Biochemist: The target is an SH3b domain-containing protein from Sphingopyxis, possibly just one domain of it.

Its sequence is: MLSMTTALALAMQTAAVPAPPACPAGLAAGSARIWVYSAPSAGARKTAKLRPGSPLFICNANAGWLYVLYRDRRHSCPGTAAGLDLRYTSTCASGWLPRHRVAIVSR

The starting antibody Fv is: VH: QVQLQQSGPDVVRPGVSVKISCKGSGYTFNFYSVHWVKQSHAKSLEWIGVIILIDDYIKYNQKFKGKAAITVDKSSSTAYLELARLTSEDSAIYYCASNSPLDGLRYWGQGTSVTVSS VL: DIVLTQSPATLSVTPGDSVSLSCRASQTISNFLHWYQQKSHESPRLLIKYANTLASGIPSRFSGSGSGTDFTLSINSVETEDFGMYFCQQEYSFPLTFGAGTKLELK

The predicted pose of the binder on its target:
């Protein structure tokens, strides 16, 4: 396995390559835990609570909300700092967070 | 490449309805949101609503409730906008548009002209 | 509903001029503002996302600034291909709304 060659090739392609179907990586921001919501609305049902620094994968955005995928006890969610491949989204827990509660990690 | 292909122009009489299609291709359609936007003769843009395909969430602009209905056929990667009880005020170009994560409305259909005439 | 007020309504310029277009929101929208260009007989094209980030494939002569309620789109050295309509759009809350646009035209 020539992982250094593969990593170098990916770095050489950063400017012009159309994004593969992937969700960018982020982290739960702030100093307090944050609720996860069932819809992009503050009135929506709360479905989970995340700790600051929890890894997230950002798969949609609407009206100041981010749709995030994440690991929990029942979900492996095999993303990295480079993001989450869309083929693995069914392995994740998911929900909506306010955008200001997410720090973007990957570009 | 992501592409949004809309159905062709319609000329219709007042009081009927019209259904506009927006077929997506390229990336996985079900991971985007599909927005509908009206552009009238004054060139103003009005947001009609969105279907967020990941969780089947639909939100309408209140101004278009009762006028517009948004549906989707995920198996054919096609979203639809139905406009009911048309009047001359509904004559416009209608766009579908889609976002990817952390982008605005990055992808736009070519637009569908609807003309309501007697 | 969040009202976006664009000024001026029309801006007449000569190629090579540098210009600024204003968008003001009726309430704070943080950085949830996007800019679009629309040329005659074309669909809108995303120029600037989240107030100040250039969209993929957009020339560097375009830039955006501002946060809160006051936003600016700047074009450094206008080219003939830049003539057309420019719209701002907020993504802070539903319903999503657009400004009435600024027409950039040849003097």
């Amino acid at each position: 396995m020539l992982s250094m060659t593969t990593a170098l090739a990916l770095a050489m392609q950063t400017a012009a390559v159309p994004a593969p179907p992937a969700c960018p990586a982020g982290l739960a921001a702030g100093s307090a835990r944050i609720w996860v919501y069932s819809a992009p609305s503050a009135g929506a049902r709360k479905t989970a609570k995340l700790r600051p620094g929890s890894p997230l994968f950002i798969c949609n955005a609407n009206a100041g909300w981010l749709y995030v995928l994440y690991r929990d006890r029942r979900h492996s969610c095999p993303g990295t700092a480079a993001g989450l491949d869309l083929r693995y989204t069914s392995t994740c827990a998911s929900g909506w967070l306010p955008r200001h509660r997410v720090a973007i990690v990957s570009r | 490449q992501v592409q949004l292909q809309q159905s062709g122009p319609d000329v219709v009489r007042p009081g009927v309805s019209v259904k506009i299609s927006c077929k997506g291709s390229g990336y996985t359609f079900n991971f985007y949101s599909v927005h509908w936007v009206k552009q009238s003769h004054a060139k103003s843009l009005e947001w009609i609503g969105v279907i967020i395909l990941i969780d089947d969430y639909i939100k309408y602009n209140q101004k278009f409730k009762g006028k517009a209905a948004i549906t989707v056929d995920k198996s054919s990667s096609t979203a639809y906008l139905e406009l009911a009880r048309l009047t001359s005020e509904d004559s416009a170009i209608y766009y579908c548009a889609s976002n990817s994560p952390l982008d605005g409305l990055r992808y736009w259909g070519q637009g569908t002209s609807v003309t309501v005439s007697s | 509903d969040i009202v976006l007020t664009q000024s001026p309504a029309t801006l007449s310029v000569t190629p090579g001029d540098s210009v600024s277009l204003s968008c003001r929101a009726s309430q704070t929208i943080s950085n949830f503002l996007h800019w679009y260009q629309q040329k005659s007989h074309e669909s809108p094209r995303l120029l600037i996302k989240y107030a100040n980030t250039l969209a993929s494939g957009i020339p560097s002569r375009f830039s955006g600034s501002g946060s809160g309620t006051d936003f600016t789109l700047s074009i450094n050295s206008v080219e003939t291909e830049d003539f057309g309509m420019y719209f701002c759009q907020q993504e802070y809350s539903f319903p999503l709304t657009f400004g009435a646009g600024t027409k950039l035209e040849l003097k």

Where is the site?

Structural biologist: It centres on the target's Ile58 to Tyr67, mostly strand, with Pro24, Pro40, Leu86, Trp96 and Arg99 around it. All structures and binding effects here are computed, not measured. Numbering is sequential along each chain, and binder residues are marked VH or VL.

Biochemist: What is the expected effect of VH I54Y?

Structural biologist: It is expected to diminish binding. VH Ile54, in CDR-H2, rests against target Tyr67. The variant has no reliable pose, so crowding by the larger ring is only an inference.

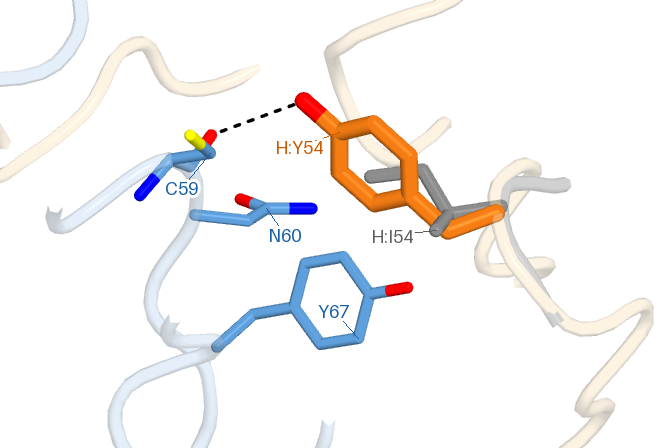
VH I54Y near target Cys59, Asn60 and Tyr67, with the old side chain gray, the new one orange and target residues blue. In every panel, a dashed line is a polar contact in that particular model; the discussion ignores those that don't recur across predictions.

Biochemist: Is VH P101V a poorer binder than the parent, our best design so far?

Structural biologist: No, it is predicted to be better, and becomes the parent. In CDR-H3, proline touches target Pro24 and Cys59; valine keeps both and adds Ile58. Its branched side chain probably fills this hydrophobic patch more fully.

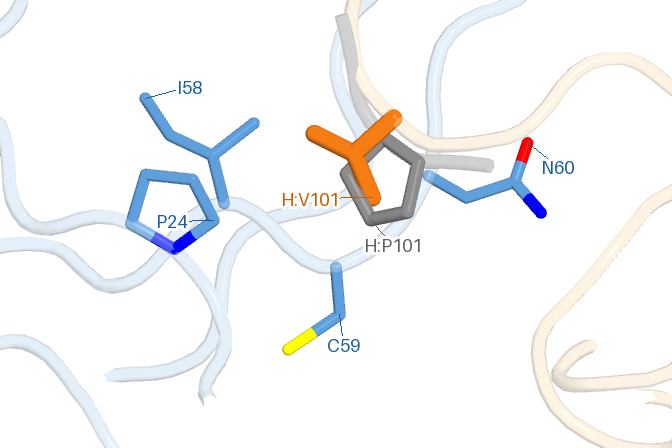
VH P101V near target Pro24, Ile58 and Cys59.

Biochemist: Would VL E91I bind any differently?

Structural biologist: Yes, far more weakly in the prediction. VL Glu91, in CDR-L3, lies against target Asn62 and hydrogen-bonds to the backbone of Ala63 and Gly64. The variant's placement is uncertain, but an isoleucine side chain cannot hydrogen-bond, which may matter here.

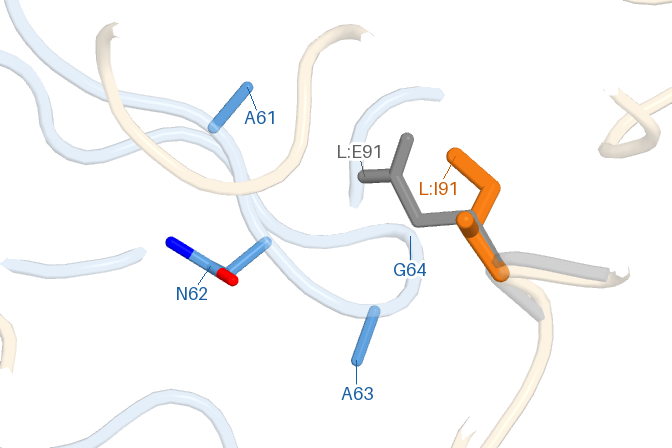
VL E91I overlaid on the parent's pose, near target Asn62, Ala63 and Gly64.

Biochemist: If we make VH Y57V, do we lose affinity?

Structural biologist: Yes, predicted affinity falls sharply. The CDR-H2 tyrosine covers target Ala39 and Pro40. Valine is probably too short to replace a ring lying against proline, though no dependable pose shows this.

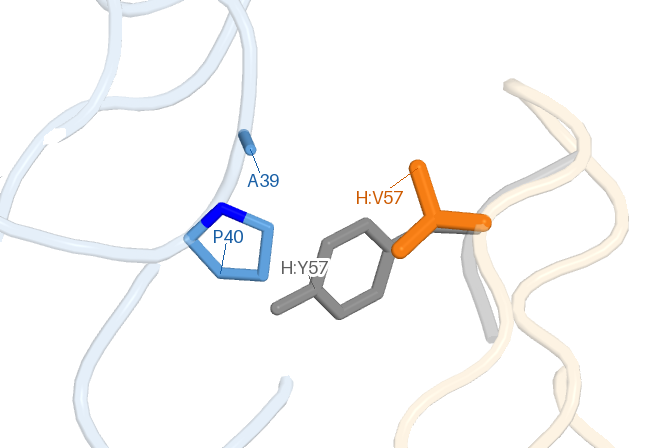
VH Y57V overlaid on the parent's pose, near target Ala39 and Pro40.

Biochemist: What should VH I52L with VL F32P do?

Structural biologist: They are expected to diminish binding greatly. VH Ile52 contacts target Asn62 and Trp96, while VL Phe32 meets Gly64 and Arg99. Altered branching or the lost ring could be responsible, but the new contacts are unresolved.

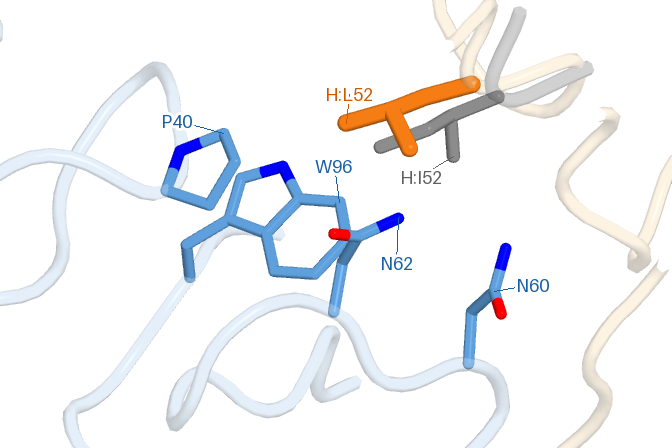
VH I52L near target Asn62 and Trp96.

Biochemist: Is a variant with VH I54W, Y57L and N99S a poorer binder?

Structural biologist: Yes, much poorer, as modelled. In the parent, VH Ile54 touches target Asn60 and Tyr67, VH Tyr57 covers Ala39 and Pro40, and VH Asn99 hydrogen-bonds to the Ala61 backbone. The variant cannot be placed reliably, and no single substitution can be blamed.

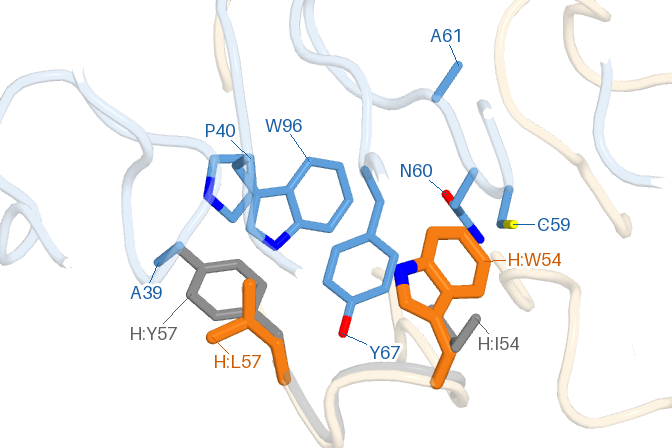
VH I54W and Y57L overlaid on the parent's pose, near target Ala39, Pro40, Asn60 and Tyr67.

Biochemist: Would VH I54V with VL Y92F and F94Y change binding?

Structural biologist: Yes, it is predicted to be far weaker. These substitutions trim the side chain against target Asn60 and Tyr67, remove a hydroxyl from VL Tyr92, which grazes Ala63 and Gly64, and add one to VL Phe94, which sits on Ala63. With no trustworthy pose, contacts don't explain so large a loss.

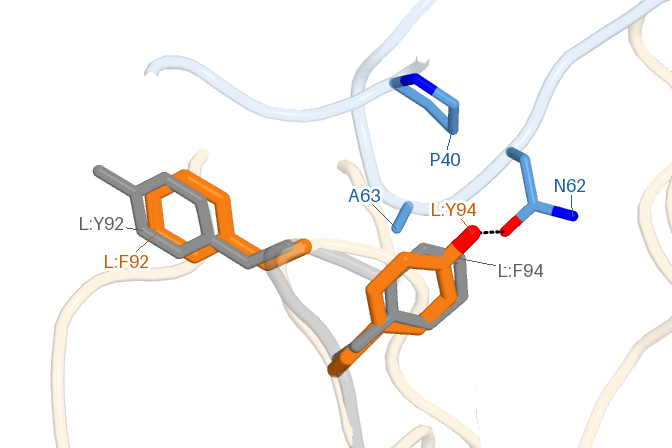
VL F94Y and Y92F near target Pro40, Asn62 and Ala63.

Biochemist: If we make VH V101T and VL E91D, do we lose affinity?

Structural biologist: No, predicted affinity rises greatly, and this becomes the parent. VH Thr101 keeps target Ile58 and Cys59 but loses Pro24. VL Asp91 keeps the hydrogen bonds to the Ala63 and Gly64 backbone but no longer leans on Asn62. The shorter acid may fit more comfortably, yet the contacts don't explain the gain, and neither substitution is tested alone.

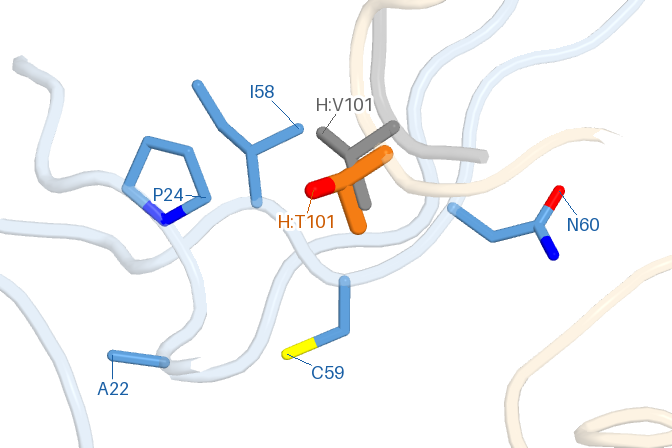
VH V101T near target Pro24, Ile58 and Cys59.

Biochemist: What is the expected effect of VL F94N?

Structural biologist: Binding is expected to drop steeply. Asparagine trades the ring's contact with target Ala63 for a hydrogen bond to Asn62. Meanwhile VH Ser33 loses its bonds to Asn60 and Asn62, and VH His35 its bond to Asn62. The new polar partner seems to disrupt an existing network.

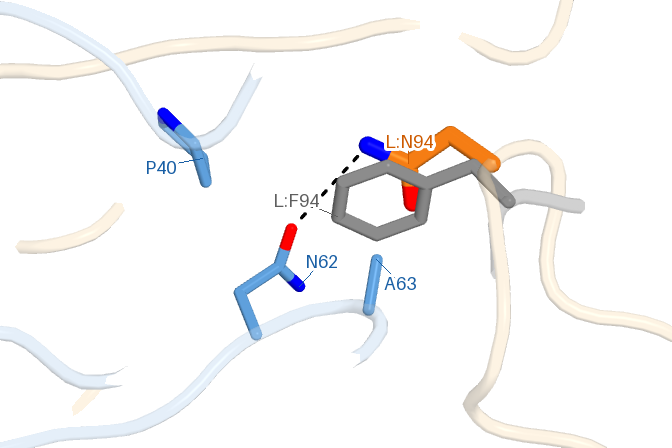
VL F94N near target Pro40, Asn62 and Ala63.

Biochemist: Is VH Y32H with VL D91Y and F94V poorer than the parent?

Structural biologist: Yes, far poorer by prediction, with no settled pose. VH Tyr32 only brushes target Asn60, whereas VL Asp91 bonds to the Ala63 and Gly64 backbone and VL Phe94 covers Ala63. That makes the VL changes plausible causes, though the trial cannot separate them.

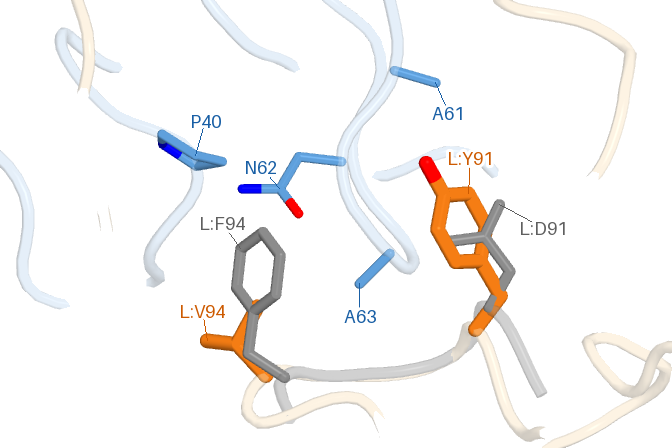
VL D91Y and F94V near target Pro40, Asn62 and Ala63.

Biochemist: Would VH Y32T with VL Y50R and S93V bind differently?

Structural biologist: Yes, much more weakly, as computed. VH Tyr32 and VL Ser93 hardly reach target Asn60 and Ala63, respectively, but VL Tyr50 lies against Arg99. An arginine there might repel it, although the variant's geometry is uncertain and the substitutions come together.

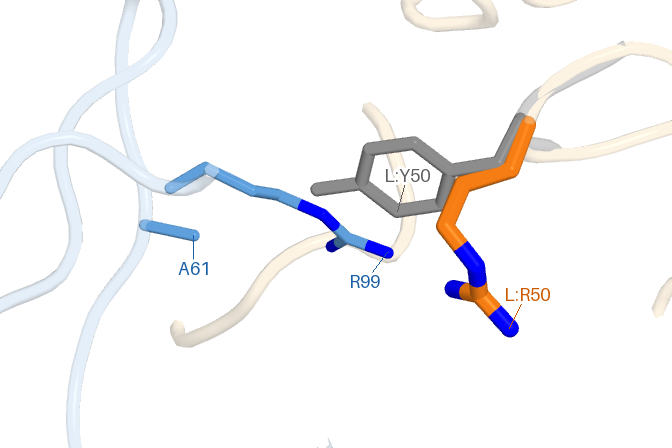
VL Y50R overlaid on the parent's pose, near target Ala61 and Arg99.

Biochemist: Does VH Y27F cost us affinity?

Structural biologist: No, predicted affinity is about the same, and the parent stays. Neither ring holds a stable target contact in this background, so the hydroxyl seems dispensable. VL Tyr50 loses contact with target Arg99 at no evident cost.

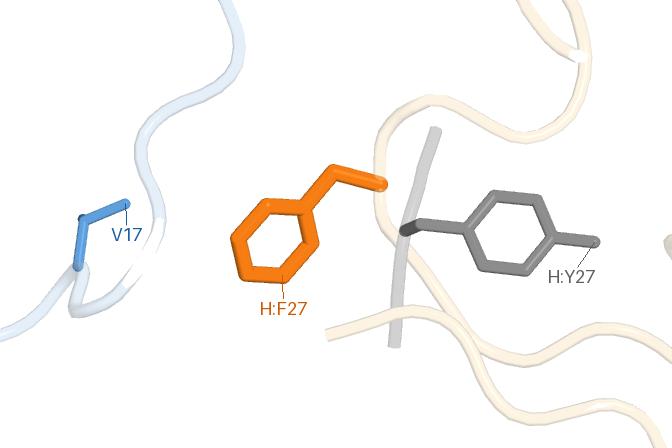
VH Y27F near target Val17, with the parent overlaid on the variant's pose.

Biochemist: What should we expect from VH Y57W?

Structural biologist: It is expected to diminish binding. Tryptophan still covers target Ala39 and Pro40, and VH Ile52 gains Pro40, but VH Phe31 loses Leu86 and VH Asp55 loses Tyr67. The bigger ring may shift the neighbouring loops.

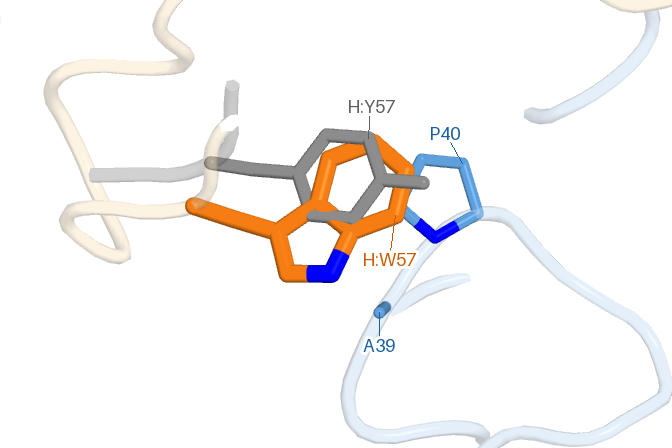
VH Y57W near target Ala39 and Pro40.

Biochemist: Is a variant with VH Y32F, S100W and T101V a poorer binder?

Structural biologist: No, it is predicted to be better, and becomes the parent. VH Trp100 reaches target Leu86, where serine has no lasting contact. VH Val101 adds Pro24 and Asn60 to Ile58 and Cys59, while VH Phe32, like tyrosine, only skims Asn60. VH Leu102 gives up Pro24 and Ile58. Added hydrophobic packing probably outweighs that, but the credit belongs to the set.

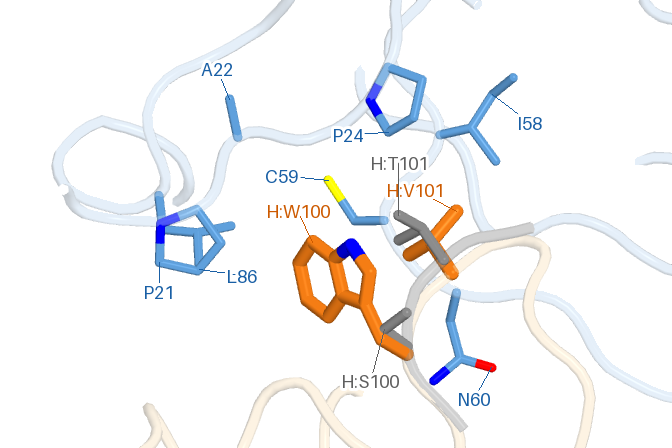
VH T101V and S100W near target Pro24, Ile58, Cys59, Asn60 and Leu86.

Biochemist: Would VH D55N with VL F32H and F94Y bind any differently?

Structural biologist: Yes, far more weakly in the model. VH Asp55 touches target Tyr67 and Trp96 and hydrogen-bonds to the latter; asparagine bonds to the Ser38 backbone instead. VL His32 keeps Arg99 but loses Gly64, and VL Tyr94 keeps Ala63 but loses Pro40. Hydrogen bonds also vanish from VH His35 to Asn62, VH Asn99 to Ala61 and VL Asp91 to Ala63, suggesting that the centre loosens.

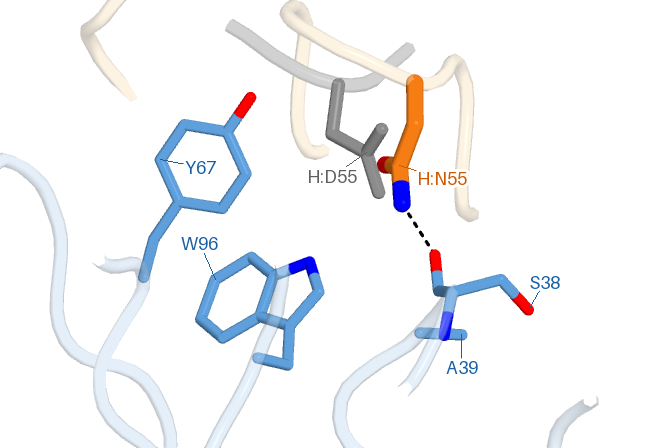
VH D55N near target Ser38, Tyr67 and Trp96.

Biochemist: If we make VH W100E, do we lose affinity?

Structural biologist: Yes, predicted affinity falls. Glutamate loses the contact with target Leu86 and finds no stable replacement, although VH Leu102 regains Pro24. A large nonpolar ring probably suits that leucine better than a charge does.

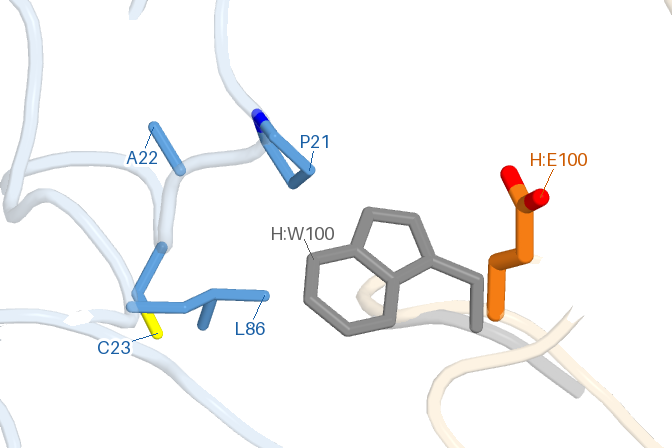
VH W100E near target Pro21, Ala22 and Leu86.

Biochemist: Which design is best overall?

Structural biologist: The one carrying VH Y32F, S100W and P101V with VL E91D. It is predicted to bind far better than the start, with a confidently modelled interface.

Its sequence is: VH: QVQLQQSGPDVVRPGVSVKISCKGSGYTFNFFSVHWVKQSHAKSLEWIGVIILIDDYIKYNQKFKGKAAITVDKSSSTAYLELARLTSEDSAIYYCASNWVLDGLRYWGQGTSVTVSS VL: DIVLTQSPATLSVTPGDSVSLSCRASQTISNFLHWYQQKSHESPRLLIKYANTLASGIPSRFSGSGSGTDFTLSINSVETEDFGMYFCQQDYSFPLTFGAGTKLELK

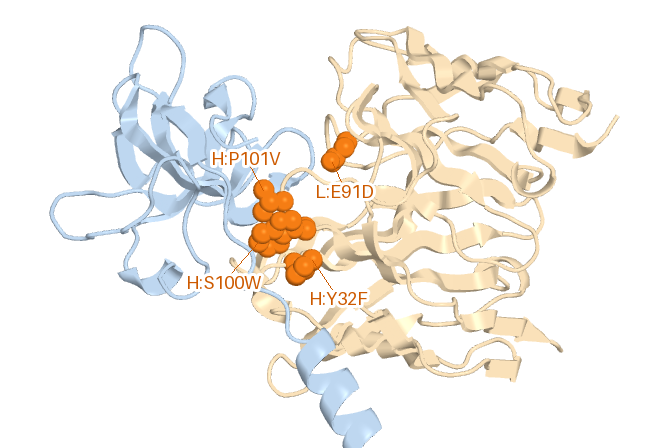
The whole final complex, with the target pale blue, the binder pale orange and side chains that differ from the start as orange spheres.

Biochemist: What does this target want from a binder?

Structural biologist: The predictions favor a polar centre: VH Ser33 and His35 bonding to the target's asparagines, and VH Asn99 and an acid at VL 91 to the backbone between Ala61 and Gly64. Around it, they favor fitted packing: VH Val101 on Pro24, Ile58 and Cys59, VH Trp100 on Leu86, VH Ile54 on Tyr67, VH Tyr57 on Ala39 and Pro40, and VL Phe94 on Ala63. Keeping VH Ile52, VH Asp55 and VL Phe32 looks prudent, though that evidence comes from combined substitutions.

They disfavor aromatic bulk at VH 54, valine or tryptophan at VH 57, glutamate at VH 100, hydrophobic residues at VL 91, and a polar residue at VL 94 that disturbs the hydrogen bonds around target Asn62.